Substitutions in a minibinder against a DUF7344 domain

A histidine sits in the middle of the helical site that this 63-residue minibinder is modelled to cover, offering both a ring to lie against and partners for hydrogen bonds. The target is a DUF7344 domain-containing protein from Natrialbaceae, and the sequence shown may be one domain of it.

Target sequence: MDHNDCNSDGSATEAECYFTNLEGSLSTDAILELLTHPYRRAILQYLIDASDETATIDGVTTHLVDRESRQSDDRSDRDRLEIAIIHIHLPMLSEKGIVEYDVRSREIRYRRHEGLEALLGCLRALDST

Starting binder: PYYIYRKGNEAMYFEDGGYYIEVYDEKNDKRYVFFIKEKDPDDAAYKFFKYIYPEFRKKYGIN

Predicted complex (target, then binder):
Amino acid sequence: MDHNDCNSDGSATEAECYFTNLEGSLSTDAILELLTHPYRRAILQYLIDASDETATIDGVTTHLVDRESRQSDDRSDRDRLEIAIIHIHLPMLSEKGIVEYDVRSREIRYRRHEGLEALLGCLRALDST
Amino acid sequence: PYYIYRKGNEAMYFEDGGYYIEVYDEKNDKRYVFFIKEKDPDDAAYKFFKYIYPEFRKKYGIN
């Protein structure tokens, strides 16, 4: 009995997707806050590029390891990135409704957000200039 | 206090020169607060979730 149904936010769970479609806009400041950290930008780009809008925590962690070290076999670096993903960055994204994730199944579901994707694209374009 | 996030059963915020990490044990309806003296939130989370929290969970039967 060590499990929780992590979506106990007091709303009817089947209706959540419907309500987020009606009220899904984030403030500009909230979006900018999410995009300030390079790990969150990398996580989001990985999820945006996924064809089915889902990923695993292991897949995201591997992606960040590859971007961060390019050659490291250091397991403590991977553990550190995974902990930051699970306990800092995914919770921040989830708090704003951009992702849903389940630490037992280790699955992440991205909830498309047009404003966030537009700003992320602008940031990528800015970096290339 | 400046919260990094407050979501679900976890919260993390900076105060007193370090990070407070709160975890809520739904089974026993208890909230635990830990202080990690690190200025970098990634370092604080690593120290806590890798080394401290697993031993605490075993000792108090928290799953």

All structures and effects described here are computed predictions about the interface, not measurements.

That histidine is target H87. Toward one end of the site lie target D79, R80 and I83, and toward the other lie I88, P91, M92, S94 and E95. The binder's first helix covers the stretch from target D79 to I88, using D43, A45, Y46, F49 and K50. Its first strand, from I4 to K7, covers target H87 to E95, while binder E10 on the second strand hydrogen-bonds to the histidine.

Each trial makes one substitution in the binder and is compared with the baseline, meaning the best design so far.

1. D43T replaces a helix aspartate that forms a salt bridge with target R80. The substitution is computed to be favorable and enters the baseline. Threonine holds R80 through a hydrogen bond, while target H87 loses its packing with binder Y5 and its hydrogen bond with binder E10. A neutral polar group appears sufficient here, although these contacts do not explain the gain.

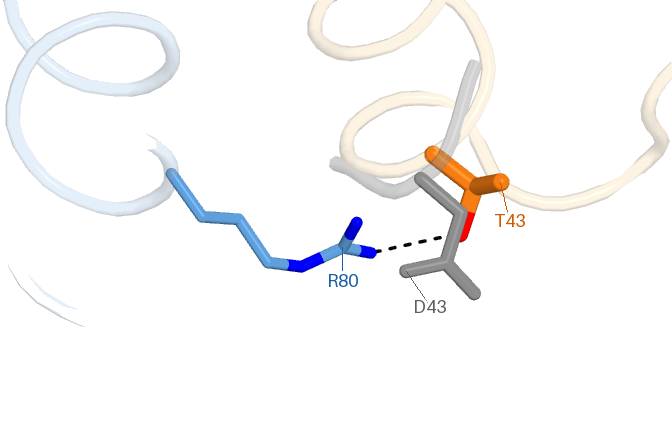
D43T beside target R80, with the old side chain in gray, the new one in orange and the target in blue. Throughout, dashed lines are the polar contacts of just the one model drawn; a bond that most other predictions lack is treated as absent in the text.

2. D42E lengthens a helix aspartate that only grazes target Y39, R80, A84, I88 and H89. The result is computed to be favorable, so the baseline now carries D43T+D42E. Glutamate rests against target A84 and I88, probably because its extra methylene spans a gap while preserving the charge. Binder K7 gains a hydrogen bond to the backbone of target S94, and binder Y5 loses one to that of target H87.

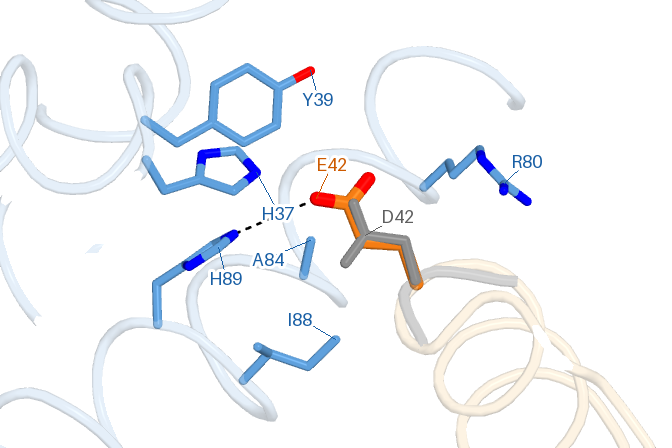
D42E among target H37, Y39, R80, A84, I88 and H89.

3. K7Y changes a first-strand lysine that lies against target S94 and hydrogen-bonds to its backbone and side chain. The computed effect is neutral, and lysine stays. Tyrosine trades those bonds for packing against target S94 and E95, while binder Y5 gains contacts with target H87 and I88. The gains and losses may cancel.

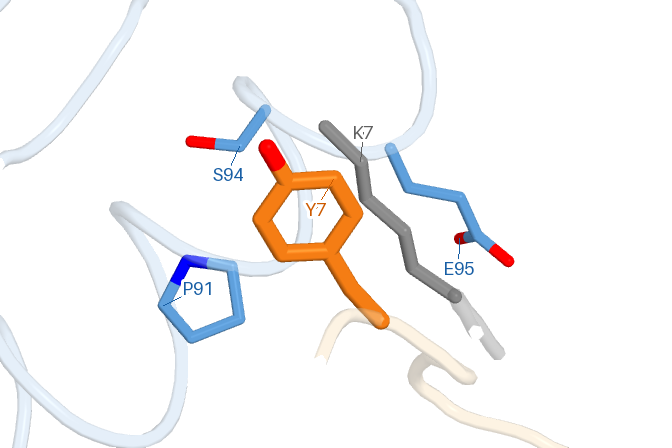
K7Y with target P91, S94 and E95.

4. F49S puts serine in place of the helix phenylalanine that covers target I83 and H87. This is computed to be strongly unfavorable. The variant cannot be placed reliably on the target, so its contacts are unknown. A small polar side chain presumably cannot replace the nonpolar surface of the ring.

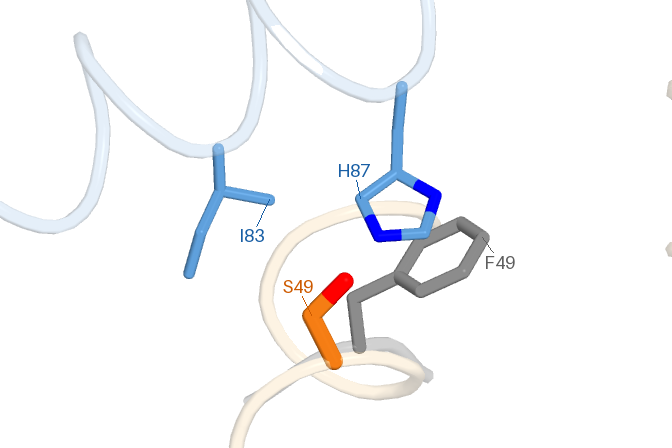
F49S with target I83 and H87.

5. Y46V exchanges a helix tyrosine that spans target D79, R80 and I83. Valine is computed to be unfavorable and is not kept. It still meets R80 and I83 but no longer reaches D79, which suggests that the length and breadth of the ring are useful.

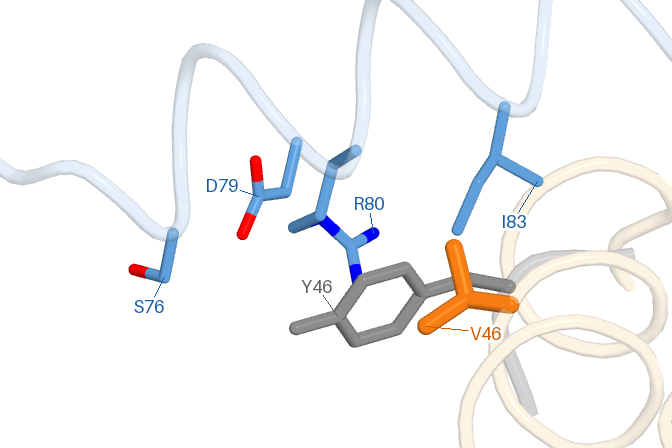
Y46V near target S76, D79, R80 and I83.

6. F49Y adds a hydroxyl to the ring lying on target I83 and H87. The prediction shows little change, and the baseline keeps phenylalanine. Tyrosine preserves both contacts, though binder K7 loses its bond to the backbone of target S94. In this baseline, the hydroxyl seems to be accommodated without adding anything.

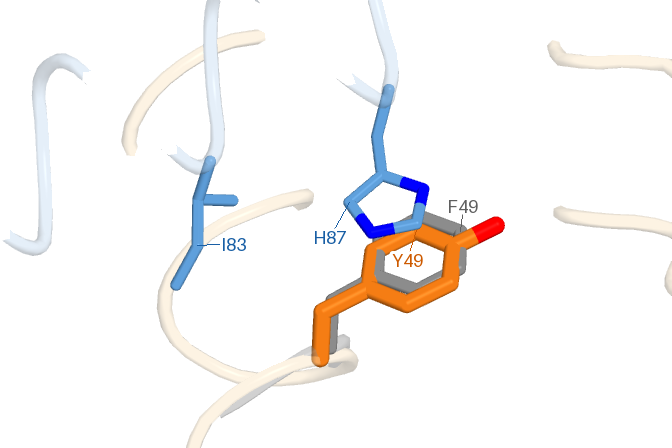
F49Y beside target I83 and H87.

7. F49H offers target I83 and H87 an imidazole in place of the phenyl ring they touch. The computed outcome is strongly unfavorable. Yet histidine keeps both contacts and adds a hydrogen bond to H87, and binder Y5 gains contacts as K7 loses its bond to the target backbone. Burying a smaller, more polar ring may cost more than a new hydrogen bond repays.

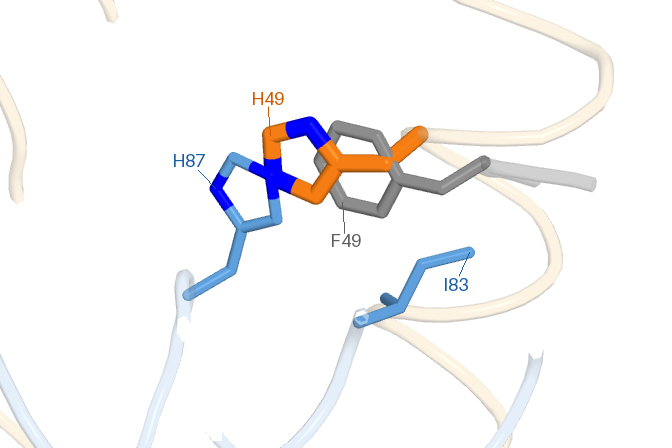
F49H facing target I83 and H87.

8. F35Y alters a fourth-strand phenylalanine that has no lasting contact with the target. It is computed to be neutral and is not carried forward. Tyrosine does not engage the target either, as expected for a position away from the interface.

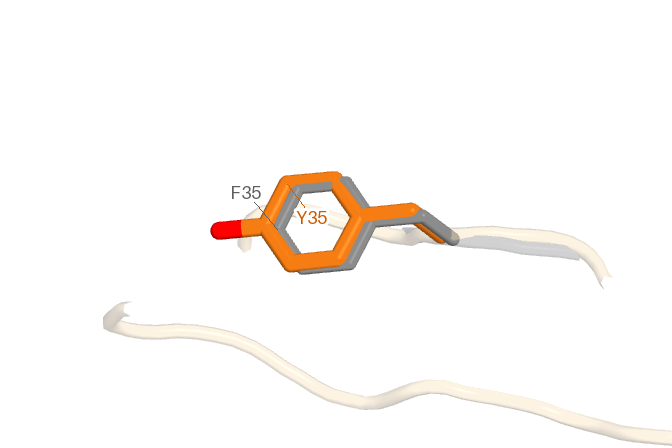
F35Y, with no target residue near enough to draw.

9. Y46L swaps the tyrosine lying across target D79, R80 and I83 for leucine. This trial is computed to be strongly unfavorable. Leucine touches only R80, whereas valine also retains I83 and suffers less. Although contacts on the binder's first strand shift too, the comparison suggests that coverage of this patch matters more than hydrophobicity alone.

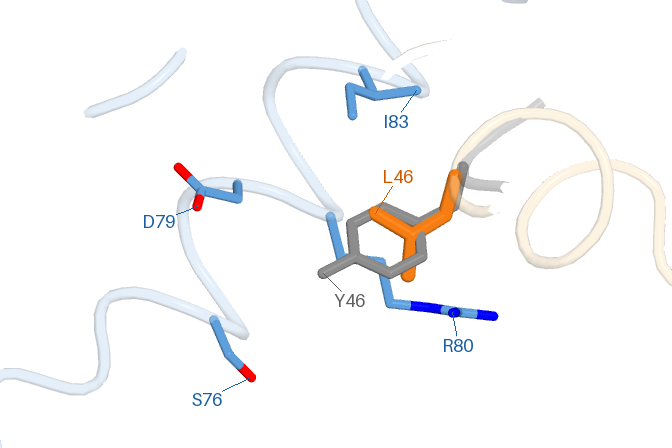
Y46L near target S76, D79, R80 and I83.

10. Y5N replaces a first-strand tyrosine that rests on target P91 and M92. The computed result is about level with the baseline, which stays. Asparagine keeps P91 and hydrogen-bonds to target Y101. Binder Y3 now meets target I88 and M92, and binder E10 bonds to target H87, while binder I4, R6 and K7 lose contacts. The strands apparently have another, comparable way to sit.

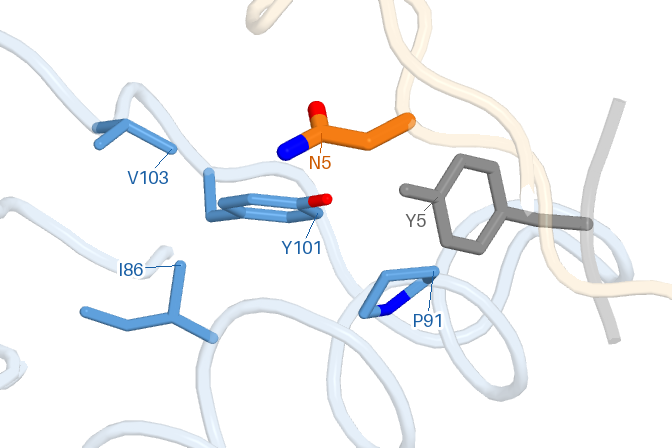
Y5N near target I86, P91, Y101 and V103, with the old binder laid onto the new pose.

11. D40Q removes the charge from a loop aspartate that, in this baseline, forms a salt bridge with target R80. Glutamine is computed to be unfavorable. It makes no persistent target contact, and new contacts from binder Y5 to target H87 and I88 do not make up the difference. The lost charge pair is the likely cause.

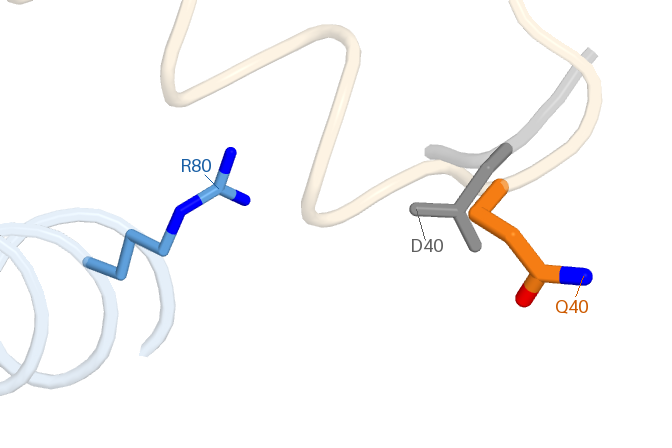
D40Q beside target R80.

12. E42R reverses the charge of the helix glutamate that leans on target A84 and I88. The reversal is computed to be strongly unfavorable, and no dependable bound arrangement emerges. Repulsion from nearby target R80 and the bulk of arginine are plausible reasons, but there are no modelled contacts to confirm either.

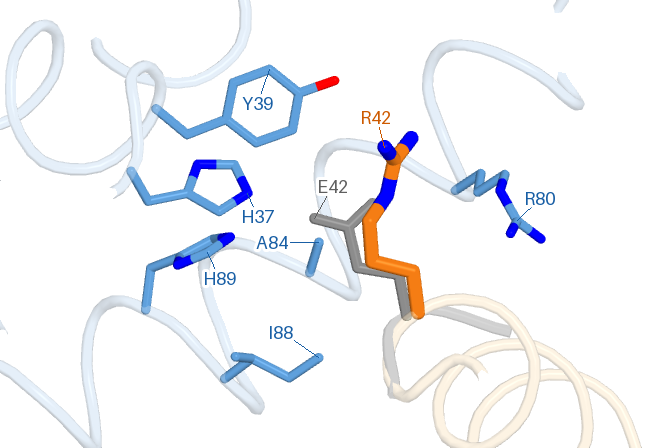
E42R laid onto the earlier design's pose, among target H37, Y39, R80, A84, I88 and H89.

13. M12I changes a second-strand methionine that just brushes target H87 and I88. The substitution is computed to be neutral, leaving the baseline as it is. Isoleucine is equally marginal, and binder K7 loses contacts with target S94. Position 12 may be too peripheral for this change of shape to matter.

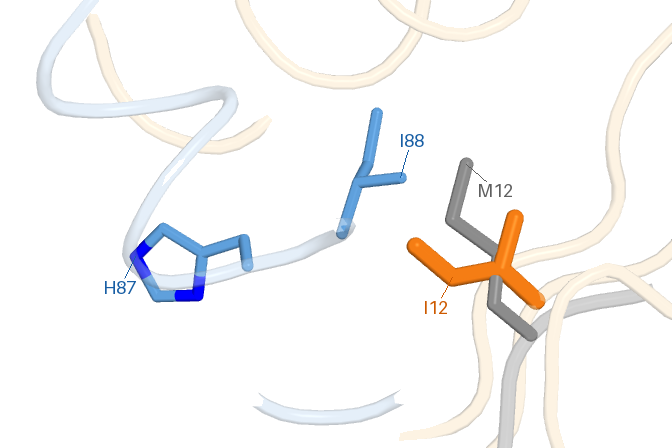
M12I near target H87 and I88.

14. F49T sets a short, branched side chain where phenylalanine meets target I83 and H87. Its computed effect is strongly unfavorable. Threonine reaches I83 alone, the salt bridge from binder D40 to target R80 disappears, and binder Y46 leaves target D79. The ring may therefore help seat the surrounding helix as well as cover the histidine.

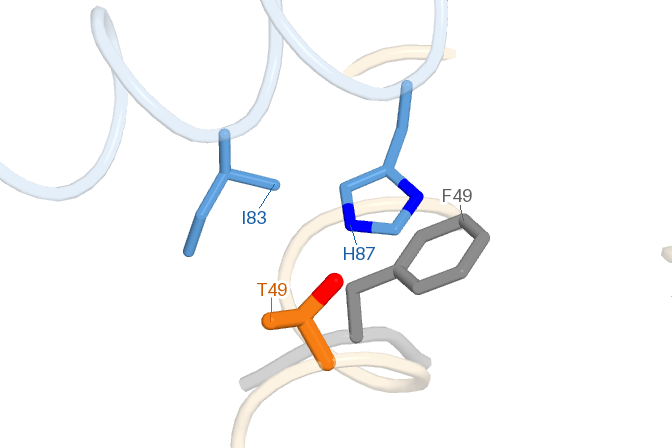
F49T with target I83 and H87.

15. K50L replaces a helix lysine that forms a salt bridge with target D79 and lies along target I83. Leucine is computed to be unfavorable. It holds neither partner, and binder K7 loses its bond to the target backbone. Lysine probably suits this spot because it combines a nonpolar stem for I83 with a positive tip for D79.

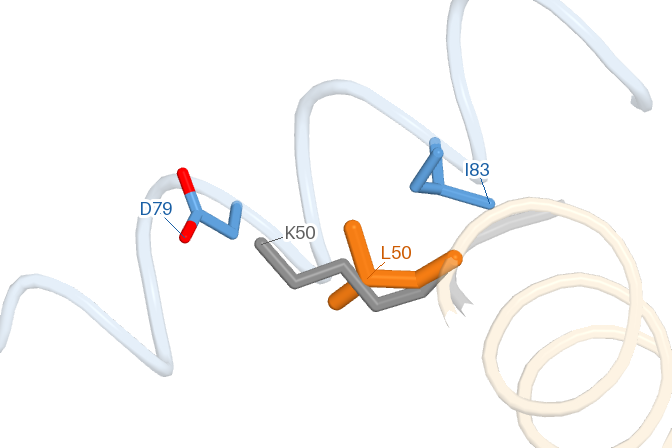
K50L beside target D79 and I83.

16. K50Y puts an aromatic ring in place of the same lysine, the partner of target D79 and I83. The computed result is unfavorable, and lysine remains. Tyrosine touches D79 without pairing with its charge and misses I83, so simply reaching the aspartate seems insufficient.

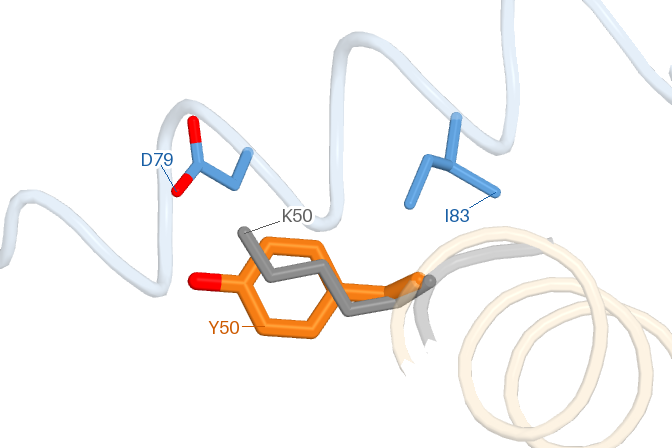
K50Y beside target D79 and I83.

17. A45I enlarges a helix alanine that sits against target I88. Isoleucine is computed to be strongly unfavorable, and the prediction yields no trustworthy placement of the binder. The likely explanation is crowding: alanine may let the two helices approach more closely than a branched side chain allows.

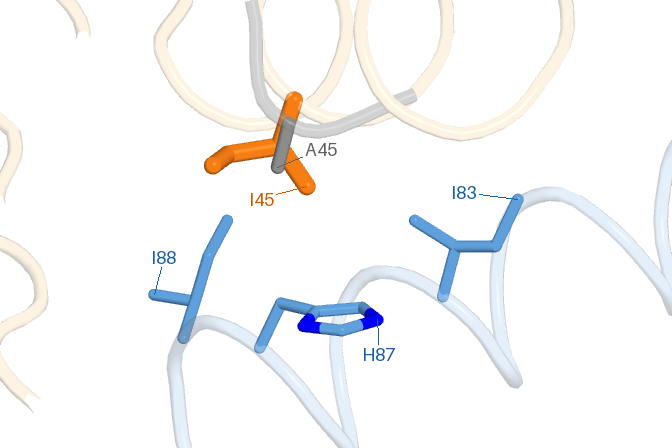
A45I among target I83, H87 and I88.

18. P41M replaces a proline at the start of the helix that scarcely reaches target I88. Methionine is computed to be favorable and joins the baseline. It settles against I88 as binder E42 gives up that contact. Binder Y5 and E10 regain their interactions with target H87, while binder K7 loses its bond to the backbone of target S94. A flexible nonpolar chain plausibly covers isoleucine better than glutamate does.

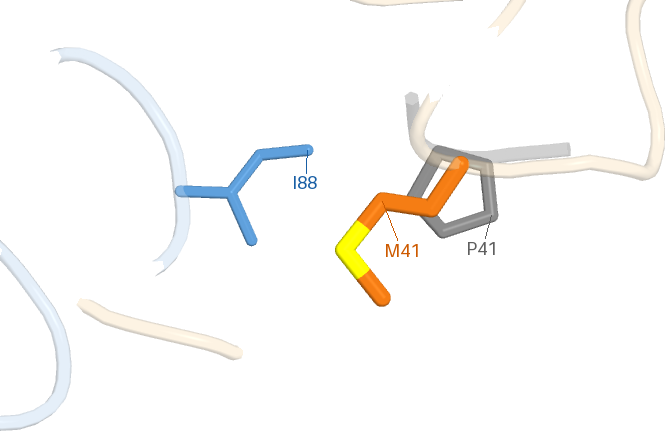
P41M beside target I88.

19. F49Y is now made in the baseline containing M41, where the phenylalanine touches only target H87. Here it is computed to be strongly unfavorable, and phenylalanine stays. Tyrosine also lies against H87, so the contacts do not account for the drop. The contrast with trial 6 suggests that tolerance of the hydroxyl depends on the rest of the interface.

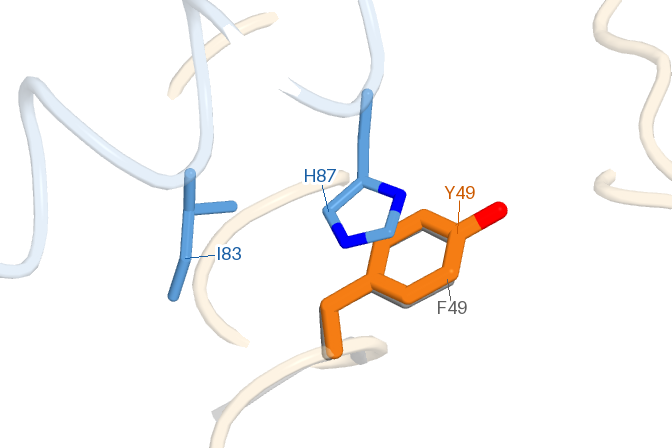
F49Y with target I83 and H87.

The best design carries P41M+D42E+D43T. It is computed to be far more favorable than the starting binder, and its interface is predicted with confidence.

Final binder: PYYIYRKGNEAMYFEDGGYYIEVYDEKNDKRYVFFIKEKDMETAAYKFFKYIYPEFRKKYGIN

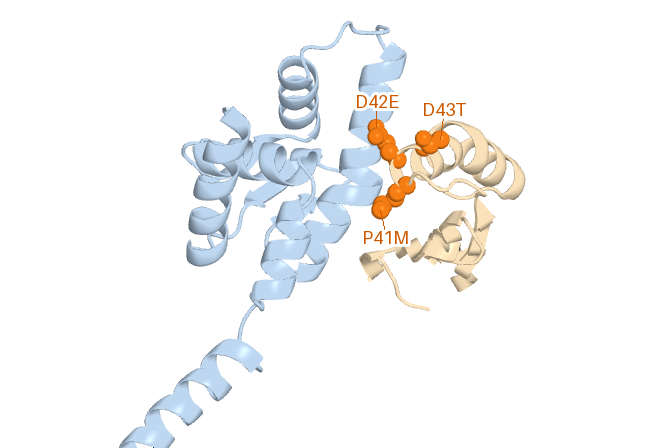
The final complex, with the target in pale blue, the binder in pale orange and the side chains of P41M+D42E+D43T as orange spheres.

The predictions favor a binder that answers both charges at one end of the site. In the final model, target R80 forms salt bridges with binder D40 and E42 and a hydrogen bond with binder T43, while target D79 pairs with binder K50. Acids at positions 40 and 42, threonine at 43 and lysine at 50 are the preferred arrangement.

Across the middle, the predictions favor side chains sized to their places: binder Y46 spread over target D79, R80 and I83, binder F49 against target H87, and a long M41 with a small A45 against target I88. The binder's strands add contacts from target H87 to E95 but appear more forgiving, accepting the alternatives tried at positions 5, 7 and 12 without gain.

The predictions argue against neutralizing binder position 40 or 50, placing a positive charge at 42, adding bulk at 45, or trading the ring at 46 for a shorter aliphatic chain. At position 49 they disfavor smaller or more polar side chains, and even tyrosine is best avoided once M41 is in place.